# A nanobody against a DUF2312 protein, variant by variant

The target is a DUF2312 domain-containing protein from Gammaproteobacteria, possibly one domain of a longer chain.

Target sequence: MTENERLAERFEELDARISGLEAQLTESTELSIDQTLPEASAIARDLLRAYAEHGGKDMPDTDDLLETQKAFVKGDPSLNAVRDNVRELVYYRNCIDMDRRDALPKAAERMAVRTARHIYLYLRTRAAQEGRLD

The binder is a 120-residue nanobody (VHH).

Starting sequence: QVQLVESGGGLVQAGGSLRLSCAASGSTFGINYMGWYRQAPGKQREVVATSFSTGNIDYADSVKGRFTISRDNDKNTVDLQMNNLKPEDTADYYCRALKLDEDYTLYEYWGQGTQVTVSS

A model of the two together, with the target as the first chain:
């Protein structure tokens, strides 16, 4: 399997994880930000890692989205859309951690998943344009 | 390092309108959240309307359809257009901002408030 085929397969796996969350949100009114944010953040982290490592960047061995994002954007200002989306997820996490839940949007559980979807679409499109999926 | 200044409060008859404005100054880039809160005498402070950097807008049920929040990123202001005012809207109105800095630390800022009085 080529490196491009490996990246494409990884994006398909991550797309399926996002789709699973989207389906759960459609089927259940009981899903909360406490359930969606950890998985959405993990998906975002894994998307950033997969894209950066395929591009030859040595990424730190961390499970943390914030540390992954810092390494991801280093030396690449063209990734503004990803930075803003990651900042949104970190904002939600910090609101929860600092007991500022009143500063979360009413549909924060959906917003977290939508943010992971936006990161996926941006990186998938960019990888395709760069000839990294074929 | 962010300062918030509210303006536009005053006395208005029931059914009238007012426009509140909150101007943010200082290190204002990266503000994720700007919102309006109010506190009537003897009551707890409550959220009225919120605007997120993502474009999302939320309203308290008691003001939905009557109040409109808008954000001007060029002027670093958030305004609250208040229509069809009722005596129960009488309160001190406060601007709040939450900012995620470049090190991803969350900071919270409050304005000094502006008084709105709605007479019957």
């Amino acid at each position: 399997m080529t490196e491009n085929e490996r990246l494409a397969e990884r994006f398909e796996e991550l797309d399926a994880r996002i789709s699973g969350l989207e389906a759960q949100l459609t089927e259940s009114t009981e899903l909360s930000i406490d359930q969606t944010l950890p998985e959405a953040s993990a998906i975002a982290r894994d998307l950033l890692r997969a894209y950066a490592e395929h591009g030859g960047k040595d990424m730190p061995d961390t499970d943390d989205l914030l540390e992954t994002q810092k390494a991801f954007v280093k030396g690449d200002p063209s990734l503004n859309a990803v930075r803003d989306n990651v900042r949104e997820l970190v904002y939600y996490r910090n609101c929860i951690d600092m007991d500022r839940r009143d500063a979360l949007p009413k549909a924060a559980e959906r917003m977290a998943v939508r943010t992971a979807r936006h990161i996926y679409l941006y990186l998938r499109t960019r990888a395709a344009q760069e000839g990294r999926l074929d | 390092q962010v300062q918030l200044v509210e303006s536009g409060g005053g006395l208005v008859q029931a059914g009238g309108s007012l426009r509140l404005s909150c101007a943010a100054s200082g290190s204002t880039f990266g503000i994720n959240y700007m919102g309006w809160y109010r506190q009537a005498p003897g009551k707890q402070r409550e959220v009225v309307a919120t605007s997120f950097s993502t474009g999302n807008i939320d309203y308290a049920d008691s003001v939905k359809g009557r109040f409109t929040i808008s954000r001007d990123n060029d002027k670093n202001t958030v305004d609250l257009q208040m229509n069809n005012l009722k005596p129960e809207d009488t309160a001190d109105y406060y601007c709040r901002a939450l900012k995620l800095d470049e090190d991803y630390t969350l900071y919270e800022y409050w304005g000094q408030g502006t008084q709105v009085t709605v007479s019957s």

The site is mostly helical. Target R87, V90, Y91, N94 and M98 lie along a helix, followed by a stretch carrying R100, D102, A103, P105 and K106. All three of the binder's CDR loops reach this surface. Numbering is sequential along each chain and follows no antibody scheme.

Every structure and outcome here is a prediction, with no measured affinity behind it. Each variant is built on the current lead, initially the starting design, and compared with it. Mutations are always in the binder.

## 1. T54→N and N56→D

In CDR2, T54 grazes target E88 and N56 packs on target M111. This form is predicted to perform about on a par with the current lead, which stays.

N54 hydrogen-bonds to target E88 and D56 adds packing on target P105, but hydrogen bonds to target D102 and K106 disappear. Gains and losses may cancel.

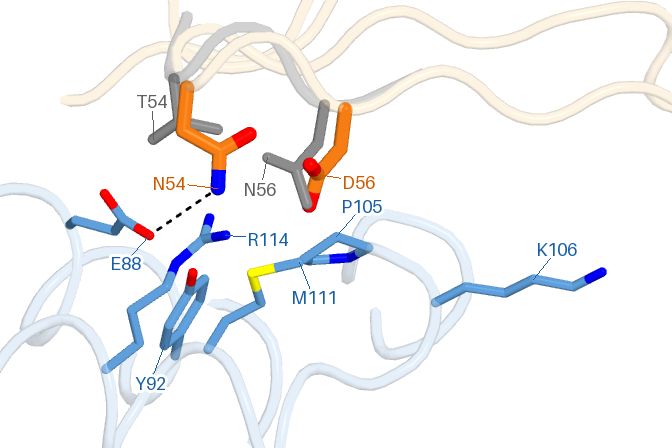
N56→D and T54→N near target E88, P105 and M111, with old side chains in gray, new ones in orange and target residues in blue. Throughout, dashed lines are the polar contacts of just the one model drawn; only those that persist from model to model count as bonds in the text.

## 2. G30→D and N32→D

In CDR1, G30 makes a backbone hydrogen bond to target R87, and N32 packs on target Y91. Taken together, the mutations appear to favor binding in the model, and both are carried forward.

Those contacts survive, while both aspartates form salt bridges with target R87 and D30 also pairs with target R83. Matching this positive patch probably outweighs the loss of binder D101's backbone bond to R87.

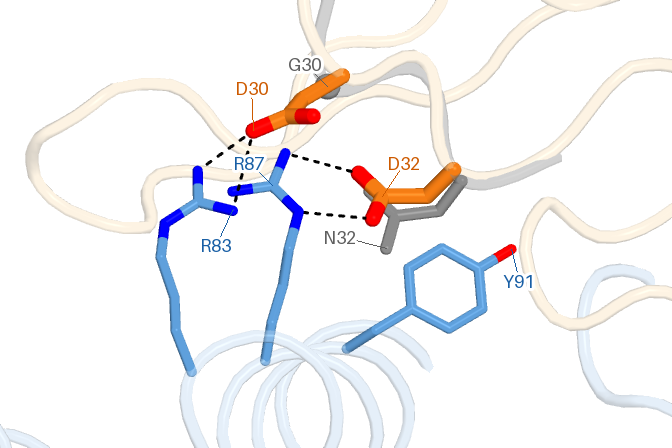
N32→D and G30→D beside target R83, R87 and Y91.

## 3. D32→Q and R96→H

D32 pairs with target R87 and packs on Y91. In CDR3, R96 pairs with target D102, close to the like-charged R100. Should these mutations be adopted, the target is expected to be held far more weakly, so the lead stays.

Q32 still touches Y91 but offers R87 only a hydrogen bond, and H96 loses D102. Giving up salt bridges on both sides of the site is the likely cost.

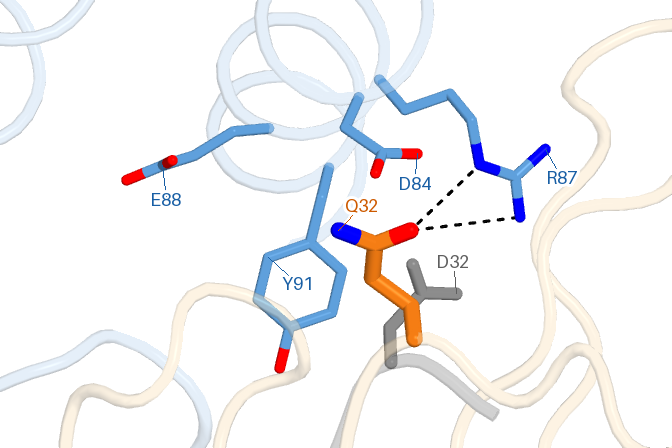
D32→Q beside target D84, R87, E88 and Y91.

## 4. T54→Y and L100→V

T54 rests on target E88, while CDR3's L100 packs on target R87, V90 and Y91. According to the structural model, the pair greatly decreases binding, and it is dropped.

Y54 spreads across target R87, E88 and Y91. The shorter V100 keeps a backbone bond to R87 but packs only on Y91. Lost leucine packing or an oversized tyrosine could be responsible.

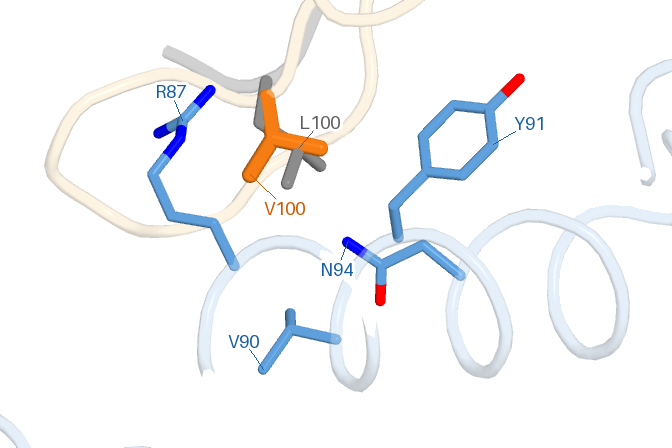
L100→V beside target R87, V90, Y91 and N94.

## 5. Y33→N, D58→N, Y59→K and L106→K

CDR1's Y33 packs on target Y91 and A103, and CDR2's D58 and Y59 hydrogen-bond with target K106. CDR3's L106 lies against target Y91, N94, C95 and M98. The set appears to impair predicted binding severely and is discarded.

The model finds no reliable placement for the binder. Polar replacements at 33 and 106 plausibly spoil hydrophobic packing, though no single mutation can be blamed.

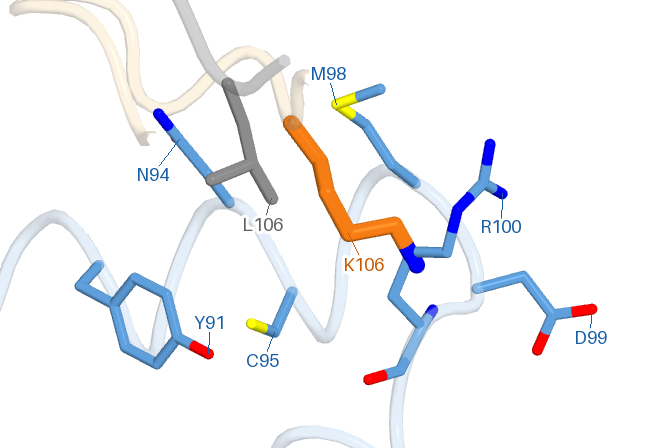
L106→K near target Y91, N94, C95 and M98, with the variant overlaid on the earlier pose.

## 6. Y33→W and L98→G

Y33 and CDR3's L98 both pack on target Y91 and A103. This form is predicted to perform far worse than the current lead, which stays.

Its binding position is uncertain. Glycine removes a hydrophobic side chain and loosens the loop, and the larger tryptophan may not fit the space left.

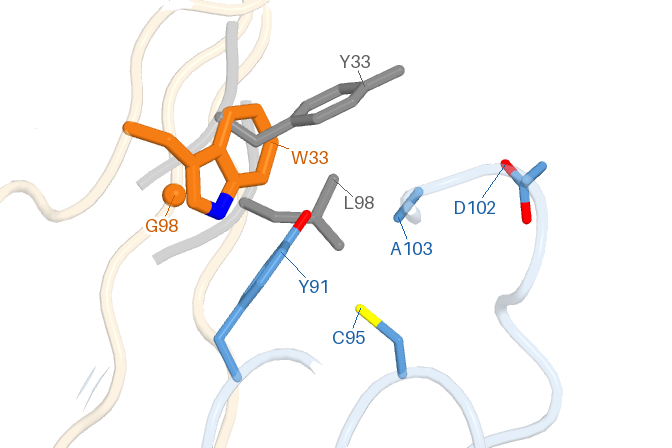
Y33→W and L98→G near target Y91 and A103.

## 7. L100→A and Y104→N

Both CDR3 residues cover target R87 and V90, with L100 also touching Y91 and Y104 reaching L66. Taken together, the mutations appear to disfavor binding strongly in the model, and neither is kept.

No dependable complex emerges. Shrinking both side chains probably strips away much of the loop's packing on the helix.

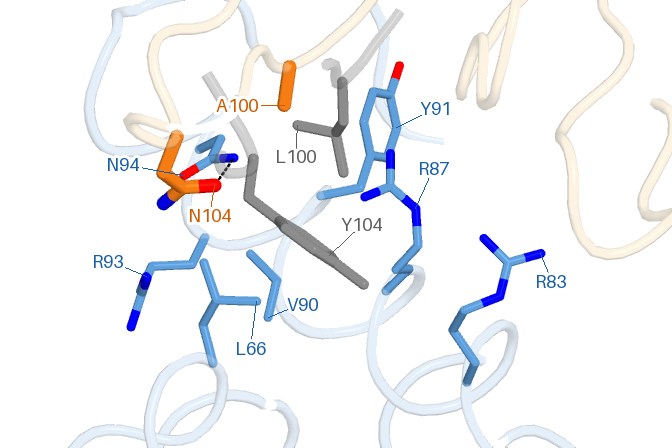
Y104→N and L100→A near target L66, R87, V90 and Y91.

## 8. Y33→F and D58→Q

Y33 packs on target Y91 and A103, while D58 packs on target K106 and hydrogen-bonds to its backbone. With these mutations, the target is expected to be held far more weakly, so the lead stays.

Both replacements keep those contacts, and Q58 adds target P105, though binder N56 leaves target M111. The contacts do not explain so large a drop.

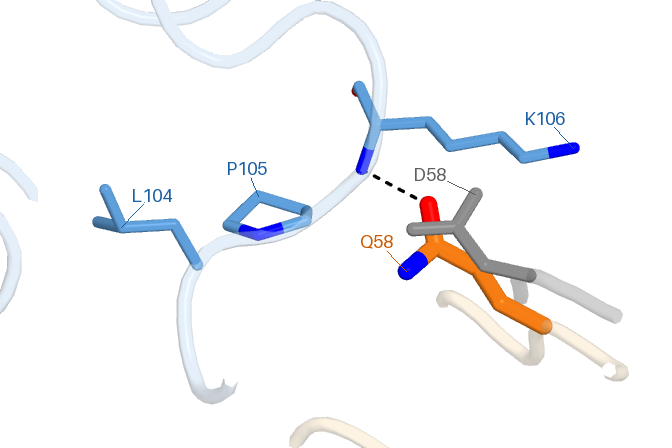
D58→Q beside target L104, P105 and K106.

## 9. N56→K and L106→R

N56 touches target M111, and L106 packs among target Y91, N94, C95 and M98. According to the model, the pair sharply decreases binding, and it is discarded.

The binder cannot be placed with confidence. As in variant 5, a positive charge at 106 may suit this largely nonpolar patch poorly, but K56 could also contribute.

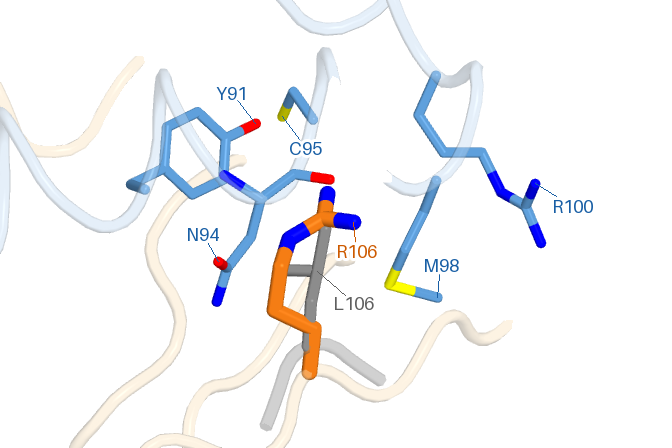
L106→R near target Y91, C95, M98 and R100, with the variant overlaid on the earlier pose.

## 10. Y33→M and F52→V

Y33 and CDR2's F52 share target Y91 and A103, and F52 also reaches target L104 and P105. The pair appears to impair predicted binding severely and is dropped.

M33 retains only A103, and V52 merely brushes P105. Neither touches Y91, suggesting that hydrophobicity cannot substitute for the size and shape of the rings.

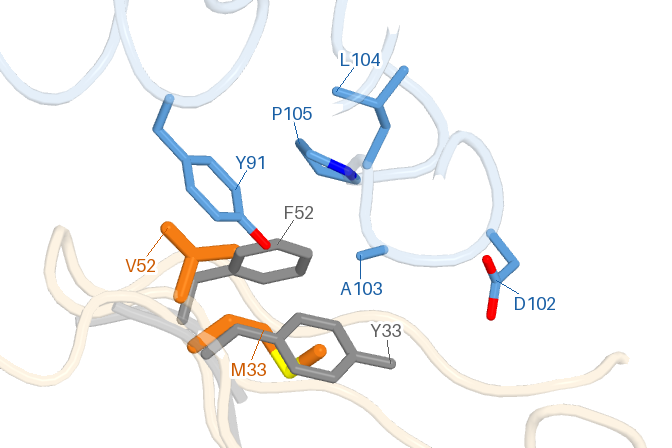
F52→V and Y33→M near target Y91, A103, L104 and P105.

## 11. K99→R and E108→D

In CDR3, K99 grazes target R87, while E108 packs and forms a salt bridge with target R100. This form is predicted to perform better than the current lead and replaces it.

R99 makes no lasting target contact, D108 keeps the salt bridge, and the binder's framework Y37 gains packing on target D102. The shorter acid may seat the loop better, but the contacts leave the cause unclear.

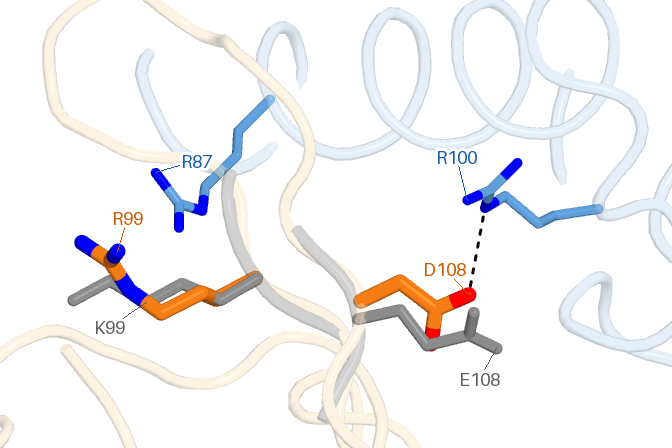
E108→D and K99→R near target R87 and R100.

## 12. S53→Q and T105→P

Neither CDR2's S53 nor CDR3's T105 consistently touches the target. Together, the mutations appear to disfavor binding strongly in the model, and the lead stays.

Q53 reaches target D84, and the new proline meets target N94 and M98. The binder shifts, bringing F52 onto target E88 and Y92 but costing D32, Y33 and Y37 contacts with target Y91, A103 and D102, respectively. The new position may be poorly supported in this sequence.

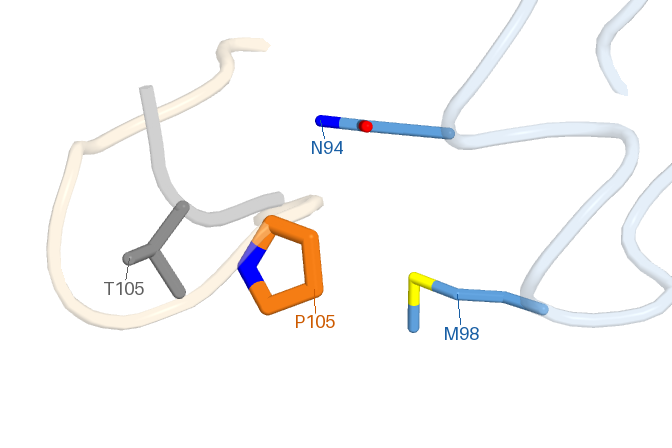
T105→P beside target N94 and M98.

## 13. S53→Q and N56→S

S53 has no stable target contact, and N56 packs on target M111. Should this pair be adopted, the target is expected to be held far more weakly, so the lead stays.

Q53 touches target D84, and S56 keeps M111 while hydrogen-bonding to target E88. However, Y37 loses target D102 and F52 loses target A103, which may outweigh those gains.

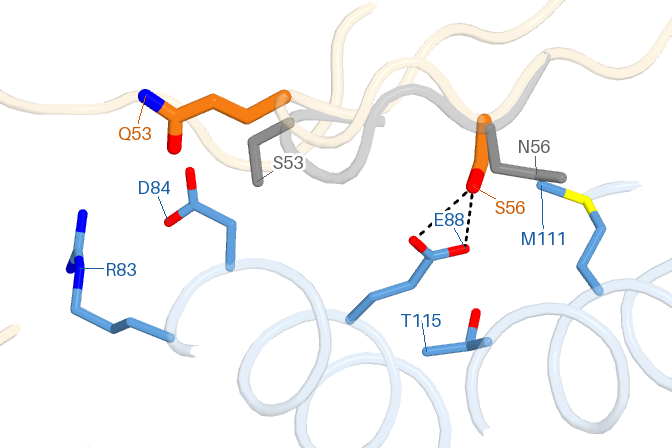
N56→S and S53→Q near target D84, E88 and M111, with the old binder overlaid on the new pose.

## 14. S53→Q, T54→S, N56→S and T105→P

S53 and T105 make no regular target contact, while T54 packs on target E88 and N56 on target M111. According to the model, the combination increases binding, and it becomes the current lead.

Q53 now hydrogen-bonds to target D84, both serines hydrogen-bond to target E88, and the proline meets target N94 and M98. Variant 12's contact exchanges recur, including framework V47 settling on target K106. A polar network on the acidic patch may now support that arrangement. Only T54→S is new, but it is never tried alone, so the credit belongs to the combination.

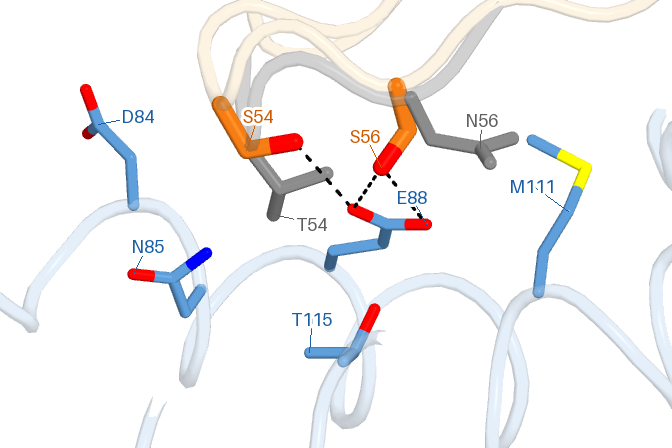
T54→S and N56→S near target D84, N85 and E88, with the old binder overlaid on the new pose.

## 15. S56→I and L98→D

S56 hydrogen-bonds to target E88, and L98 packs on target Y91 and A103. The pair appears to impair predicted binding severely and is discarded.

No trustworthy pose is found. Isoleucine lacks serine's hydroxyl, and aspartate brings charge to a hydrophobic contact, so either could be at fault.

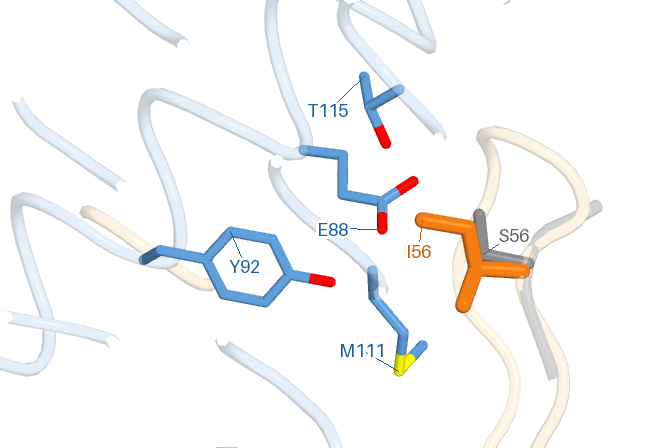
S56→I near target E88, Y92 and M111, with the variant overlaid on the earlier pose.

## 16. Q53→T and D108→E

Q53 packs on and hydrogen-bonds to target D84. D108 packs and pairs with target R100, near the like-charged D102. This form is predicted to perform worse than the current lead, which stays.

T53 scarcely reaches D84, and E108 keeps the salt bridge without the packing. Binder D61 gains a salt bridge to target K106 as V47 leaves it. Lost reach at 53 is a plausible cause, though the result also fits a preference for aspartate at 108.

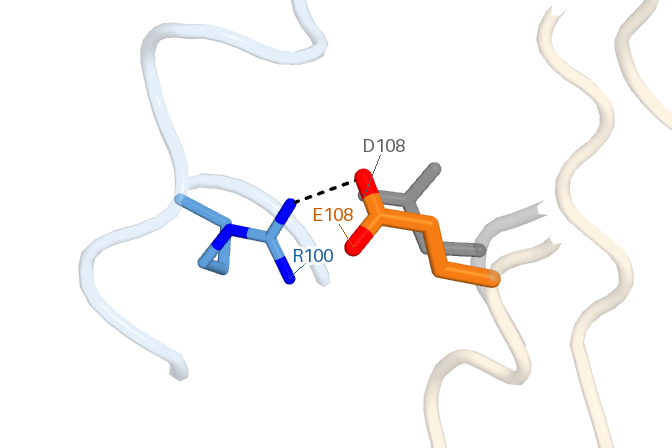
D108→E beside target R100.

## 17. Y33→L and D108→Y

Y33 packs on target Y91, and D108 pairs with target R100. Taken together, the mutations appear to disfavor binding strongly in the model, and neither is kept.

The binder's position is unresolved. Removing both an aromatic contact and a complementary charge is the likely reason.

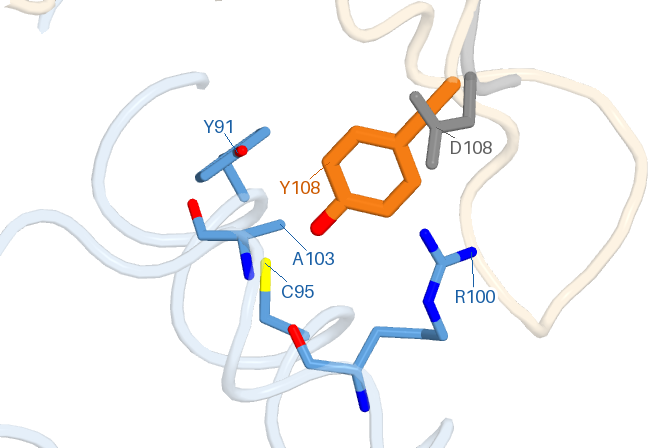
D108→Y near target Y91, R100 and A103, with the variant overlaid on the earlier pose.

## 18. D30→G and S56→I

D30 forms a salt bridge with target R83, and S56 hydrogen-bonds to target E88. With these mutations, the target is expected to be held far more weakly, so the lead stays.

G30 only skims target R87, and I56 packs on target P105 and M111. The binder shifts, taking F52 off target E88 and Y92. The lost polar contacts probably helped anchor the lead's position.

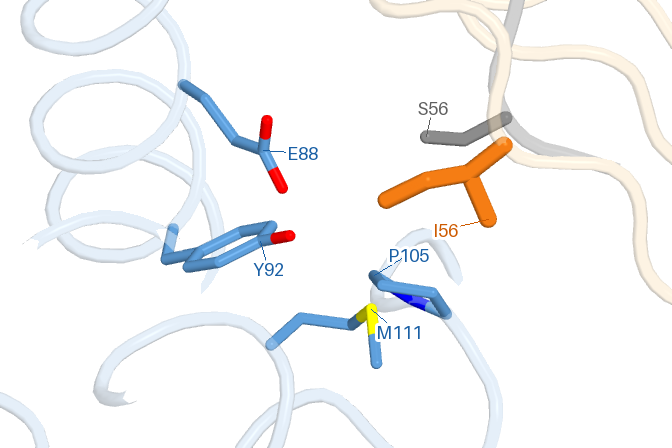
S56→I near target E88, Y92, P105 and M111, with the old binder overlaid on the new pose.

## What this target wants

The best design is variant 14, carrying G30→D, N32→D, S53→Q, T54→S, N56→S, K99→R, T105→P and E108→D. It is predicted to bind far better than the starting design, with a confidently modelled interface.

Final sequence: QVQLVESGGGLVQAGGSLRLSCAASGSTFDIDYMGWYRQAPGKQREVVATSFQSGSIDYADSVKGRFTISRDNDKNTVDLQMNNLKPEDTADYYCRALRLDEDYPLYDYWGQGTQVTVSS

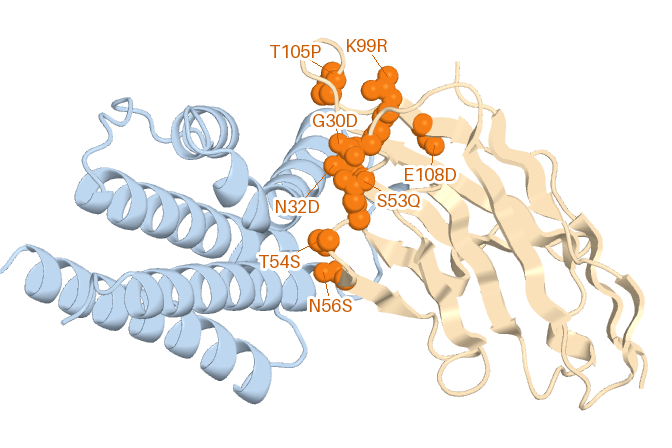
The final complex, with the target in pale blue, the binder in pale orange and side chains that differ from the start as orange spheres.

The predictions favor a hydrophobic center around target Y91, supplied by the binder's aromatic Y33 and F52 and its leucines at 98, 100 and 106. Around it they favor matched charges: binder D30, D32, R96 and D108 facing target R83, R87, D102 and R100, respectively. Binder D58 holds the target backbone at K106 and A107.

Target D84 and E88 are best served by a long polar side chain at binder position 53 and small hydroxyl-bearing ones at 54 and 56, together with proline at 105. The partial versions of that set fare much worse.

The predictions argue against shrinking or charging the hydrophobic center, replacing Y33, removing the salt bridges, or putting bulky hydrophobic residues at 54 or 56. Because every variant changes several residues, these preferences are firmer for groups of positions than for any one alone.